Reading a minibinder interface on a Macrococcus DUF2538 protein

The target is a DUF2538 domain-containing protein from Macrococcus, or possibly one domain of it. Its binding site is a mostly helical surface where hydrophobic side chains lie among charged and polar ones. The binder is a helical protein of 63 residues.

Target sequence: MATRKTYERYEHIKHMFDKLDEIITSPGDLSHKRKDFYYLDEYHQQNYEALLIYYSDASQNPLMDGACYILGIPAIFKKLNIFDHEVPLDFVFDDESLSQTFTSLDVFDQYLIAAVLEVSNIQIFTPSGYAMGMTHWDMKHMQLFWQYTAILKLH

Starting binder: SAIEYIIKNYDLTEKEIKTLKKVSKILSGSQKEKFKKLFEKKELTGQVFQDVMALVASAKRNQ

Predicted complex (target, then binder):
Amino acid sequence: MATRKTYERYEHIKHMFDKLDEIITSPGDLSHKRKDFYYLDEYHQQNYEALLIYYSDASQNPLMDGACYILGIPAIFKKLNIFDHEVPLDFVFDDESLSQTFTSLDVFDQYLIAAVLEVSNIQIFTPSGYAMGMTHWDMKHMQLFWQYTAILKLH
Amino acid sequence: SAIEYIIKNYDLTEKEIKTLKKVSKILSGSQKEKFKKLFEKKELTGQVFQDVMALVASAKRNQ
């Protein structure tokens, strides 16, 4: 049992240490601009920054940067398993349908993710997640969406 | 300690051990406790790895 789990986890362990070394040796300049962003809490910020490091070059790609911000939302982040996905938004789909992980999210978080996909010309809802969100989001979700759009424009 | 637990359960290279020591140096006392507990879990799931990454990124930001 321990030997099999060690074998299965060894590739993940090596990958983890490579990423930790990257964090430690990086110049750390990415966090300066992001310090002033709107976050739900400290964990949202921590999760967002971790995703930006895990997905190489995400901080330099506005679509990936914004996606990491939304996926860092704690209710979403706790349901992700980054070992399962090379692309952060791939968790939304299971084969040709919406994944159970995605459909298990609060519907207003689903609309945020859907709006992120729509920026990349991927539609999963009719009416669109943007349209449903703009008419139903509370102020916290609106602030998350506004910050997301600001991230897209900072590049 | 987290370093002793990780070394006991994984065959780490000298480089990986050096990385663990670097991480330990930037963690606060409370962050060291959280770090140790994450590695004491019997399964290193993707969620555990996500939490480790988030913790270390937070510690790096606060330097």
């Amino acid at each position: 049992m321990a030997t099999r789990k060690t074998y299965e986890r060894y590739e993940h362990i090596k990958h983890m240490f490579d990423k930790l070394d990257e964090i430690i040796t990086s110049p750390g300049d990415l966090s300066h601009k992001r310090k002033d962003f709107y976050y739900l809490d400290e964990y949202h910020q921590q999760n967002y920054e971790a995703l930006l490091i895990y997905y190489s070059d995400a901080s330099q790609n506005p679509l990936m940067d914004g996606a990491c911000y939304i996926l860092g939302i704690p209710a979403i982040f706790k349901k992700l398993n980054i070992f399962d996905h090379e692309v952060p938004l791939d968790f939304v789909f299971d084969d040709e349908s919406l994944s159970q992980t995605f459909t298990s999210l609060d519907v207003f978080d689903q609309y945020l993710i859907a709006a992120v996909l729509e920026v990349s010309n991927i539609q999963i809802f009719t009416p669109s997640g943007y349209a449903m969100g703009m008419t139903h989001w509370d102020m916290k979700h609106m602030q998350l969406f506004w910050q997301y759009t600001a991230i897209l424009k900072l590049h | 300690s987290a370093i002793e637990y990780i070394i006991k359960n994984y065959d780490l290279t000298e480089k990986e051990i050096k990385t663990l020591k670097k991480v330990s140096k930037i963690l606060s006392g409370s962050q060291k406790e959280k770090f140790k507990k994450l590695f004491e879990k019997k399964e290193l799931t993707g969620q555990v790895f996500q939490d480790v990454m988030a913790l270390v990124a937070s510690a790096k930001r606060n330097q």

All structures and outcomes here are computed, and none comes from a measurement of binding. Each variant edits the running best, initially the starting binder, and is compared with it.

What does Met53Ile do in the binder's fourth helix, where the methionine rests against the target's Lys19 and Ile23? Predicted affinity falls, and the starting binder stays. Isoleucine keeps the contact with Ile23 but loses Lys19, while binder Ala54 leaves the target's Gln46. A shorter, branched side chain probably cannot match the reach of flexible methionine.

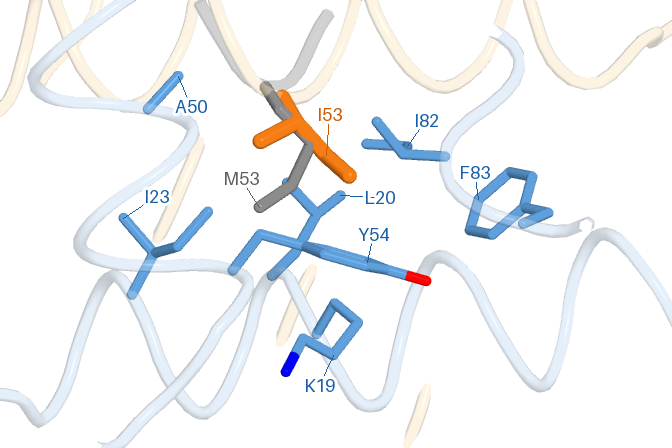
Met53Ile near target Lys19, Leu20 and Ile23, with the old side chain gray, the new one orange and target residues blue. In every panel, a dashed line is a polar contact in that particular model; a bond that most other predictions lack is treated as absent in the text.

What follows from Lys15Phe with Thr19Ile in the second helix? Lys15 has no lasting target contact, while Thr19 lies against the target's Phe17, Leu20 and Asp21 and hydrogen-bonds to the aspartate. The modelled interface improves, and this variant becomes the running best. Ile19 keeps those neighbors without the hydrogen bond, and Phe15 grazes the target's Asp18 and Asp21. Extra nonpolar surface may suit this patch, though neither edit can be credited separately.

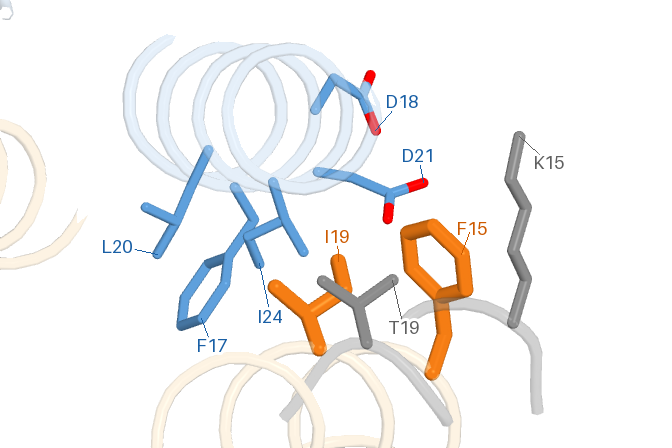
Thr19Ile and Lys15Phe beside target Phe17, Asp18, Leu20 and Asp21.

How does Phe39Pro fare in the third helix, where the phenylalanine now makes no steady contact with the target? It is predicted to be severely damaging and is dropped. No reliable bound arrangement emerges. Proline lacks the backbone hydrogen a helix uses for bonding, and removing the aromatic ring may also weaken the binder's core.

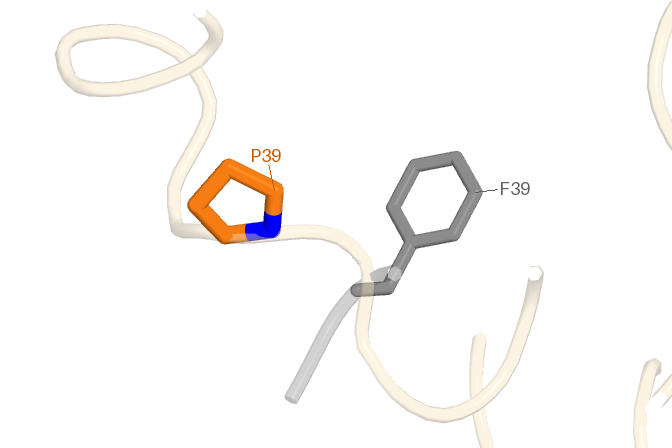
Phe39Pro overlaid on the earlier design's pose, with no target residue near enough to draw.

What about Thr13Gln, at a binder loop residue with no regular partner on the target? Predicted binding is essentially unchanged, so threonine stays. Glutamine only brushes the target's Arg4, and exchanging polar side chains at the fringe appears to matter little.

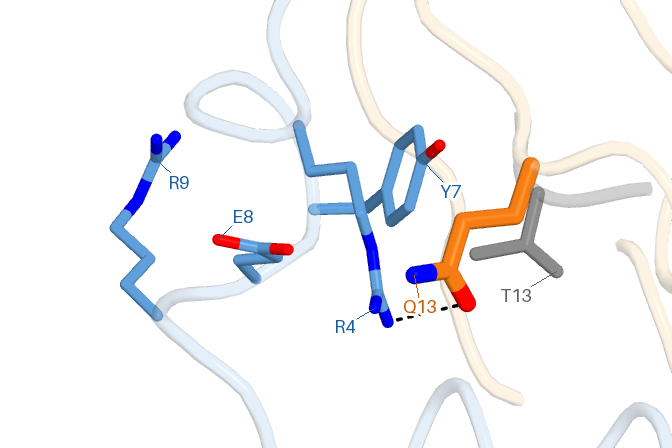
Thr13Gln near target Arg4, Tyr7, Glu8 and Arg9.

What is the effect of Gly46Ser in the fourth helix, where glycine only skims the target's Met16, Asn81 and Phe83? Predicted affinity rises, and the edit joins the running best. Serine settles against Asn81 and Phe83, plausibly filling a small gap and making the backbone less flexible. The gain comes despite lost hydrogen bonds from binder Lys34 to target Tyr43 and from binder Gln50 to the backbone of target Asn81.

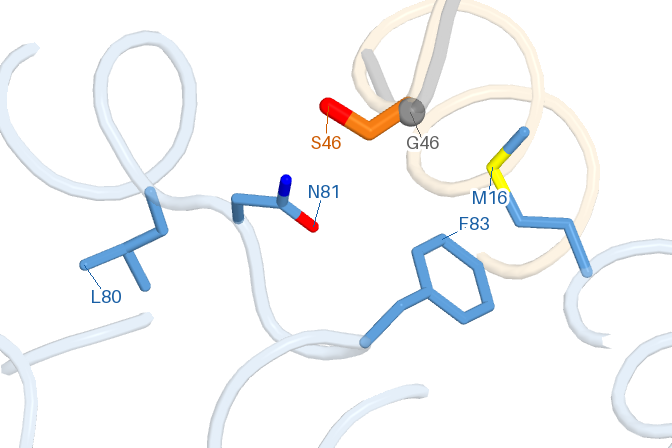
Gly46Ser with target Met16, Asn81 and Phe83.

What happens with Leu44Val, in the loop before the fourth helix, where leucine lightly touches the target's Ile13 and Met16? The modelled interface deteriorates sharply, so leucine is retained. Valine contacts the target's His12 and Ile13, with a backbone hydrogen bond to His12, but the binder shifts. Its Val23 leaves target Leu20, its Phe49 leaves target Phe17, and its Lys34 loses a salt bridge to target Glu42. Branching next to the backbone may reshape the loop at the expense of central contacts.

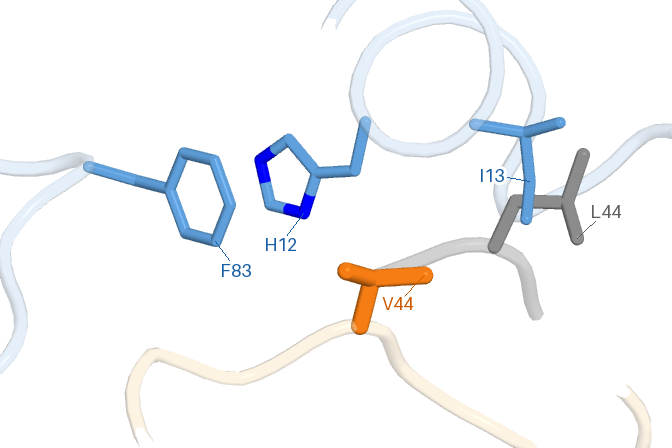
Leu44Val in superimposed designs, with target His12, Ile13 and Phe83.

How do Glu16Lys and Lys22Leu act together in the second helix? Glu16 leans on the target's Phe17, and Lys22 forms a salt bridge with the target's Asp21 while lying along Ile24. Predicted binding is greatly reduced, and neither edit is kept. The complex has no dependable pose. Leucine cannot pair with Asp21, which is a plausible cause, but the charge reversal at binder position 16 could also contribute.

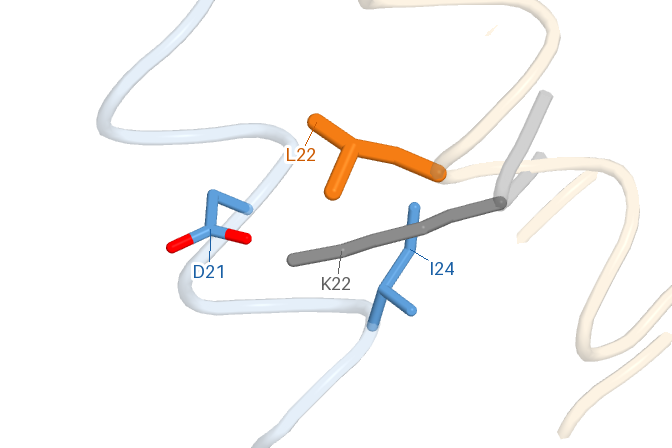
Lys22Leu beside target Asp21 and Ile24.

What comes of Ala2Leu with Ala54Leu, when Ala2 in the first helix has no steady target contact and Ala54 in the fourth sits against the target's Gln46? The pair is expected to reduce affinity and is set aside. Leu2 still finds no partner, and Leu54 only grazes the target's Gln46, Asn47, Ala50 and Phe77. Binder Ser46, Gln47 and Lys34 all lose contacts. Bulk at position 54 may disturb the seating of the helix, although that edit is not tested alone.

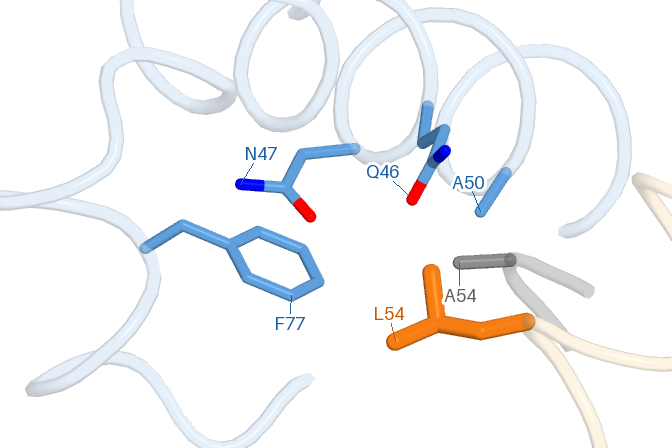
Ala54Leu among target Gln46, Asn47, Ala50 and Phe77.

What does Lys60Pro change near the end of the fourth helix, where lysine touches the target's Ile24 and hydrogen-bonds to the backbone of Ile24 and Ser26? The edit is predicted to be tolerated, with no clear gain, so lysine remains. Proline makes no lasting target contact, and binder Arg61 loses its salt bridge to target Glu49. The contacts do not explain so small an effect, though a helix may accept proline more easily near its end.

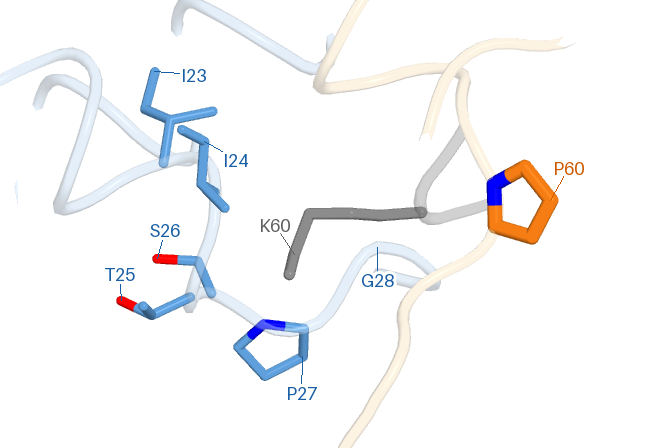
Lys60Pro near target Ile23, Ile24 and Ser26.

What results from Leu20Gln with Lys34Arg? Leu20, in the binder's second helix, rests on the target's Phe17, and Lys34, in the third, pairs with the target's Glu42. Predicted affinity falls steeply, and the running best stands. Gln20 makes no steady contact, and Arg34 lies against the target's Tyr43 without the salt bridge, despite keeping the positive charge. Losing hydrophobic packing, the charge pair or both could account for the drop.

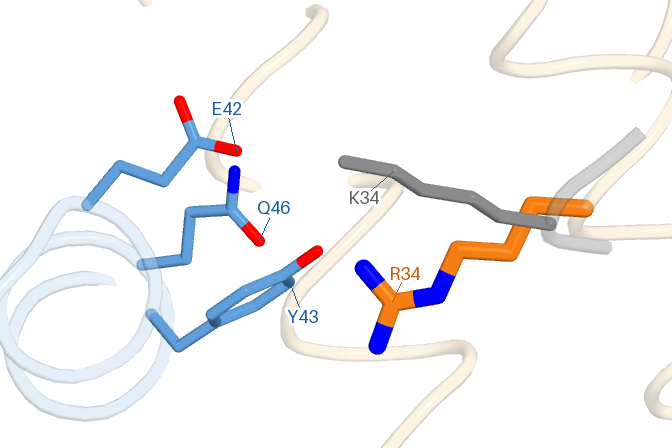
Lys34Arg with target Glu42, Tyr43 and Gln46.

How does the binder respond to Val23Ile with Gln50Leu? Val23 in the second helix contacts the target's Leu20 and Ile24. Gln50 in the fourth lies against the target's Phe77 and Ile82 and hydrogen-bonds to their backbone. The modelled interface deteriorates, and both edits are discarded. Each new side chain keeps the same neighbors, but leucine cannot make glutamine's hydrogen bonds, and the salt bridge from binder Lys34 also disappears. Those polar losses may be responsible, though the larger Ile23 could share the blame.

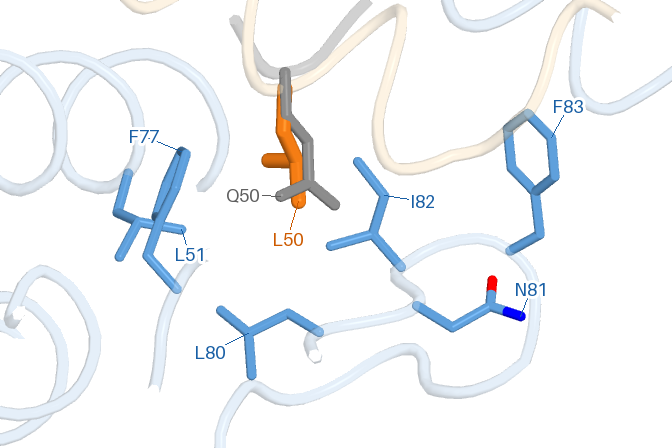
Gln50Leu beside target Phe77, Asn81 and Ile82.

What does Ile19Val do in the second helix, where isoleucine sits against the target's Phe17, Leu20 and Asp21? It is expected to enhance affinity and becomes part of the running best. Valine keeps the same partners, and binder Phe15 now rests against Asp21. Trimming one carbon may let the helix sit more snugly while keeping the position nonpolar.

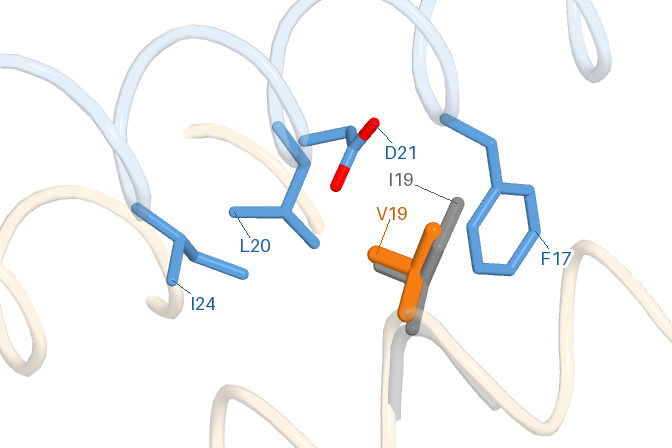
Ile19Val with target Phe17, Leu20 and Asp21.

What is the result of Glu43Tyr, at a binder loop position that has no persistent target contact? Predicted binding is reduced, so glutamate stays. Tyrosine makes only a glancing contact with the target's Thr3. The contacts offer no clear explanation, though the lost negative charge might matter near the target's Arg4 and Arg9.

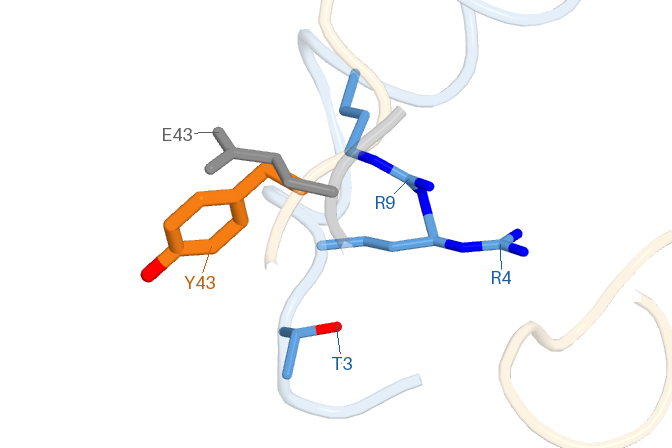
Glu43Tyr near target Thr3, Arg4 and Arg9.

What happens when Lys34Asn accompanies Lys60Arg? Lys34 forms the salt bridge to the target's Glu42, and Lys60 bonds to the backbone of the target's Ile24 and Ser26. Predicted affinity falls, and the pair is not carried forward. Arg60 keeps those bonds and adds the backbone of target Ile23, whereas Asn34 has no steady partner. The missing charge pair is the likelier cause, though the edits are not separated.

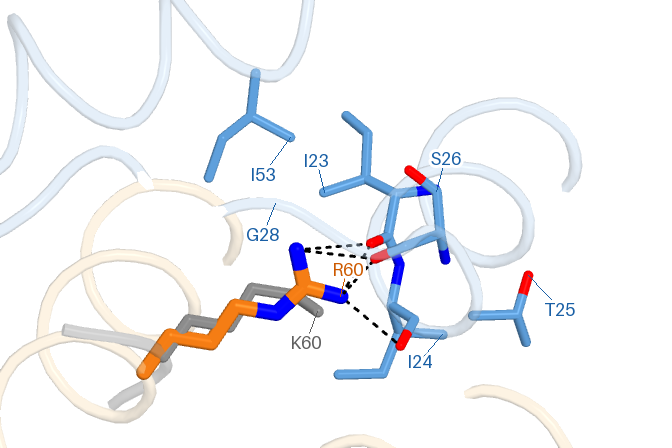
Lys60Arg along target Ile23, Ile24 and Ser26.

And Lys34Thr alone, replacing the third-helix lysine that pairs with the target's Glu42? It is predicted to be highly damaging, and lysine is kept. Threonine makes no regular target contact and the binder slips, with its Val23 leaving target Leu20 and its Phe49 leaving target Phe17 and Leu20. New backbone bonds to target Arg4 do not compensate. Every replacement tried here loses the salt bridge, suggesting that lysine helps position the binder; threonine's poor fit in helices may add to the cost.

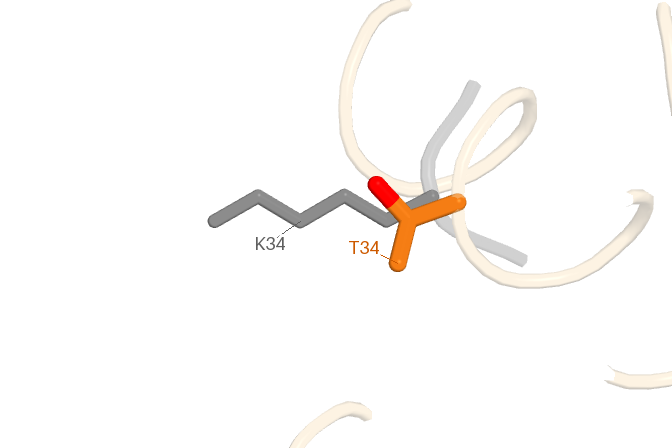
Lys34Thr in superimposed designs, with no target residue close enough to show.

How does Leu44Ile fare, given that this loop leucine only brushes the target's Ile13, Met16 and Phe17? Predicted binding is strongly reduced, and the running best holds. Isoleucine lies against the target's Arg9, His12 and Ile13, and its backbone bonds to His12. As with valine, binder Val23, Phe49 and Lys34 lose their contacts with target Leu20, Phe17 and Glu42, respectively. Since isoleucine matches leucine in size, branching at the first side-chain carbon is the likely problem.

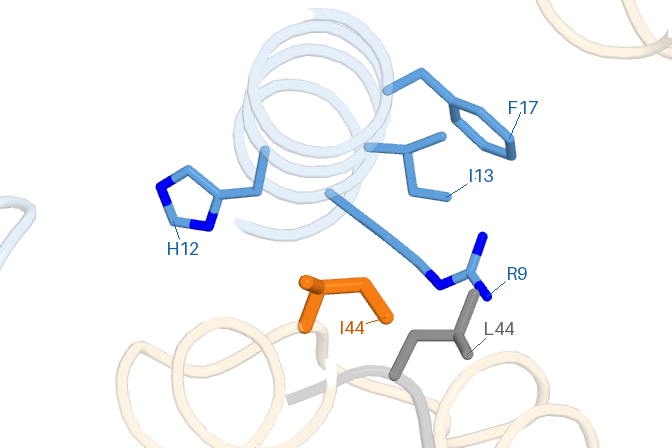
Leu44Ile with target Arg9, His12, Ile13 and Phe17.

What does Arg61Val do at the end of the fourth helix, where arginine lies against the target's Glu49 and forms a salt bridge with it? The modelled interface deteriorates markedly, so arginine remains. Valine instead contacts the target's Glu42 and Tyr43, and binder Ser46 leaves target Asn81. A short nonpolar group seems ill suited to this acidic area. The lost bridge is probably not the whole reason, since it also vanishes with Lys60Pro at little cost.

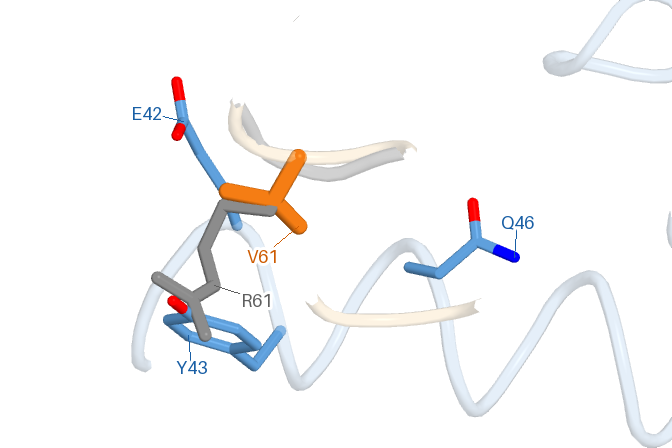
Arg61Val in superimposed designs, with target Glu42, Tyr43 and Gln46.

What follows from Val23Leu with Val56Trp, when both valines contact the target's Ile24 and Val23 also touches the target's Leu20? Predicted affinity falls drastically, and neither edit is adopted. No trustworthy pose is found. Enlarging two side chains at the same hydrophobic patch probably overcrowds it, with tryptophan the more obvious suspect, although neither is tested alone.

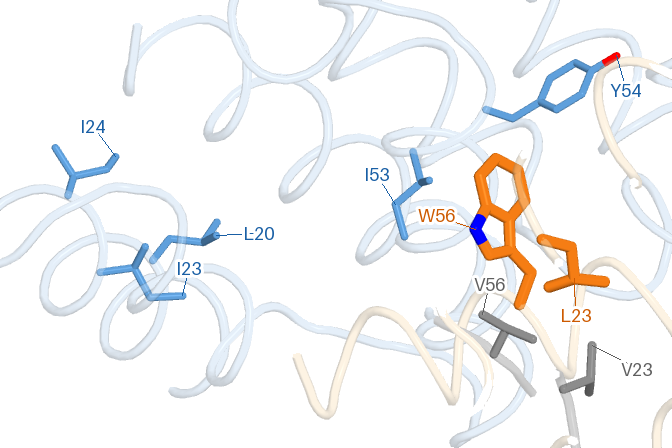
Val56Trp and Val23Leu around target Leu20, Ile23 and Ile24.

The best design overall is the Ile19Val variant, which differs from the start by Lys15Phe, Thr19Val and Gly46Ser. Its predicted binding is greatly improved over the starting binder, and its interface is modelled with confidence.

Final binder: SAIEYIIKNYDLTEFEIKVLKKVSKILSGSQKEKFKKLFEKKELTSQVFQDVMALVASAKRNQ

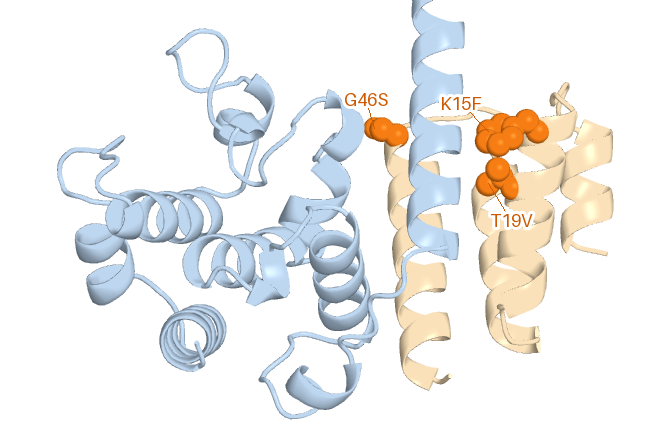
The final complex, with the target pale blue, the binder pale orange and side chains that differ from the start as orange spheres.

The predictions favor a closely fitted hydrophobic center from the binder's second and fourth helices. Binder Phe15, Val19, Leu20, Val23, Phe49, Val52 and Val56 cover the target's Phe17, Leu20 and Ile24, and flexible Met53 reaches the target's Ile23, Tyr54 and Phe83. Small side chains appear to suit the close approaches: valine at binder position 19, serine at 46 and, less certainly, alanine at 54.

Around that center, the models favor polar partners. Binder Lys34 pairs with target Glu42, and Arg61 with target Glu49. Lys22 at target Asp21 and Gln50 at the backbone of target Phe77 and Ile82 also look worth keeping, though their evidence comes from paired edits. Binder positions 13 and 60 seem more forgiving. The predictions argue against valine or isoleucine at 44, isoleucine at 53, proline at 39, tyrosine at 43, added bulk at 23 and 56 together, and new peripheral contacts gained at the expense of packing on the target's Phe17 and Leu20.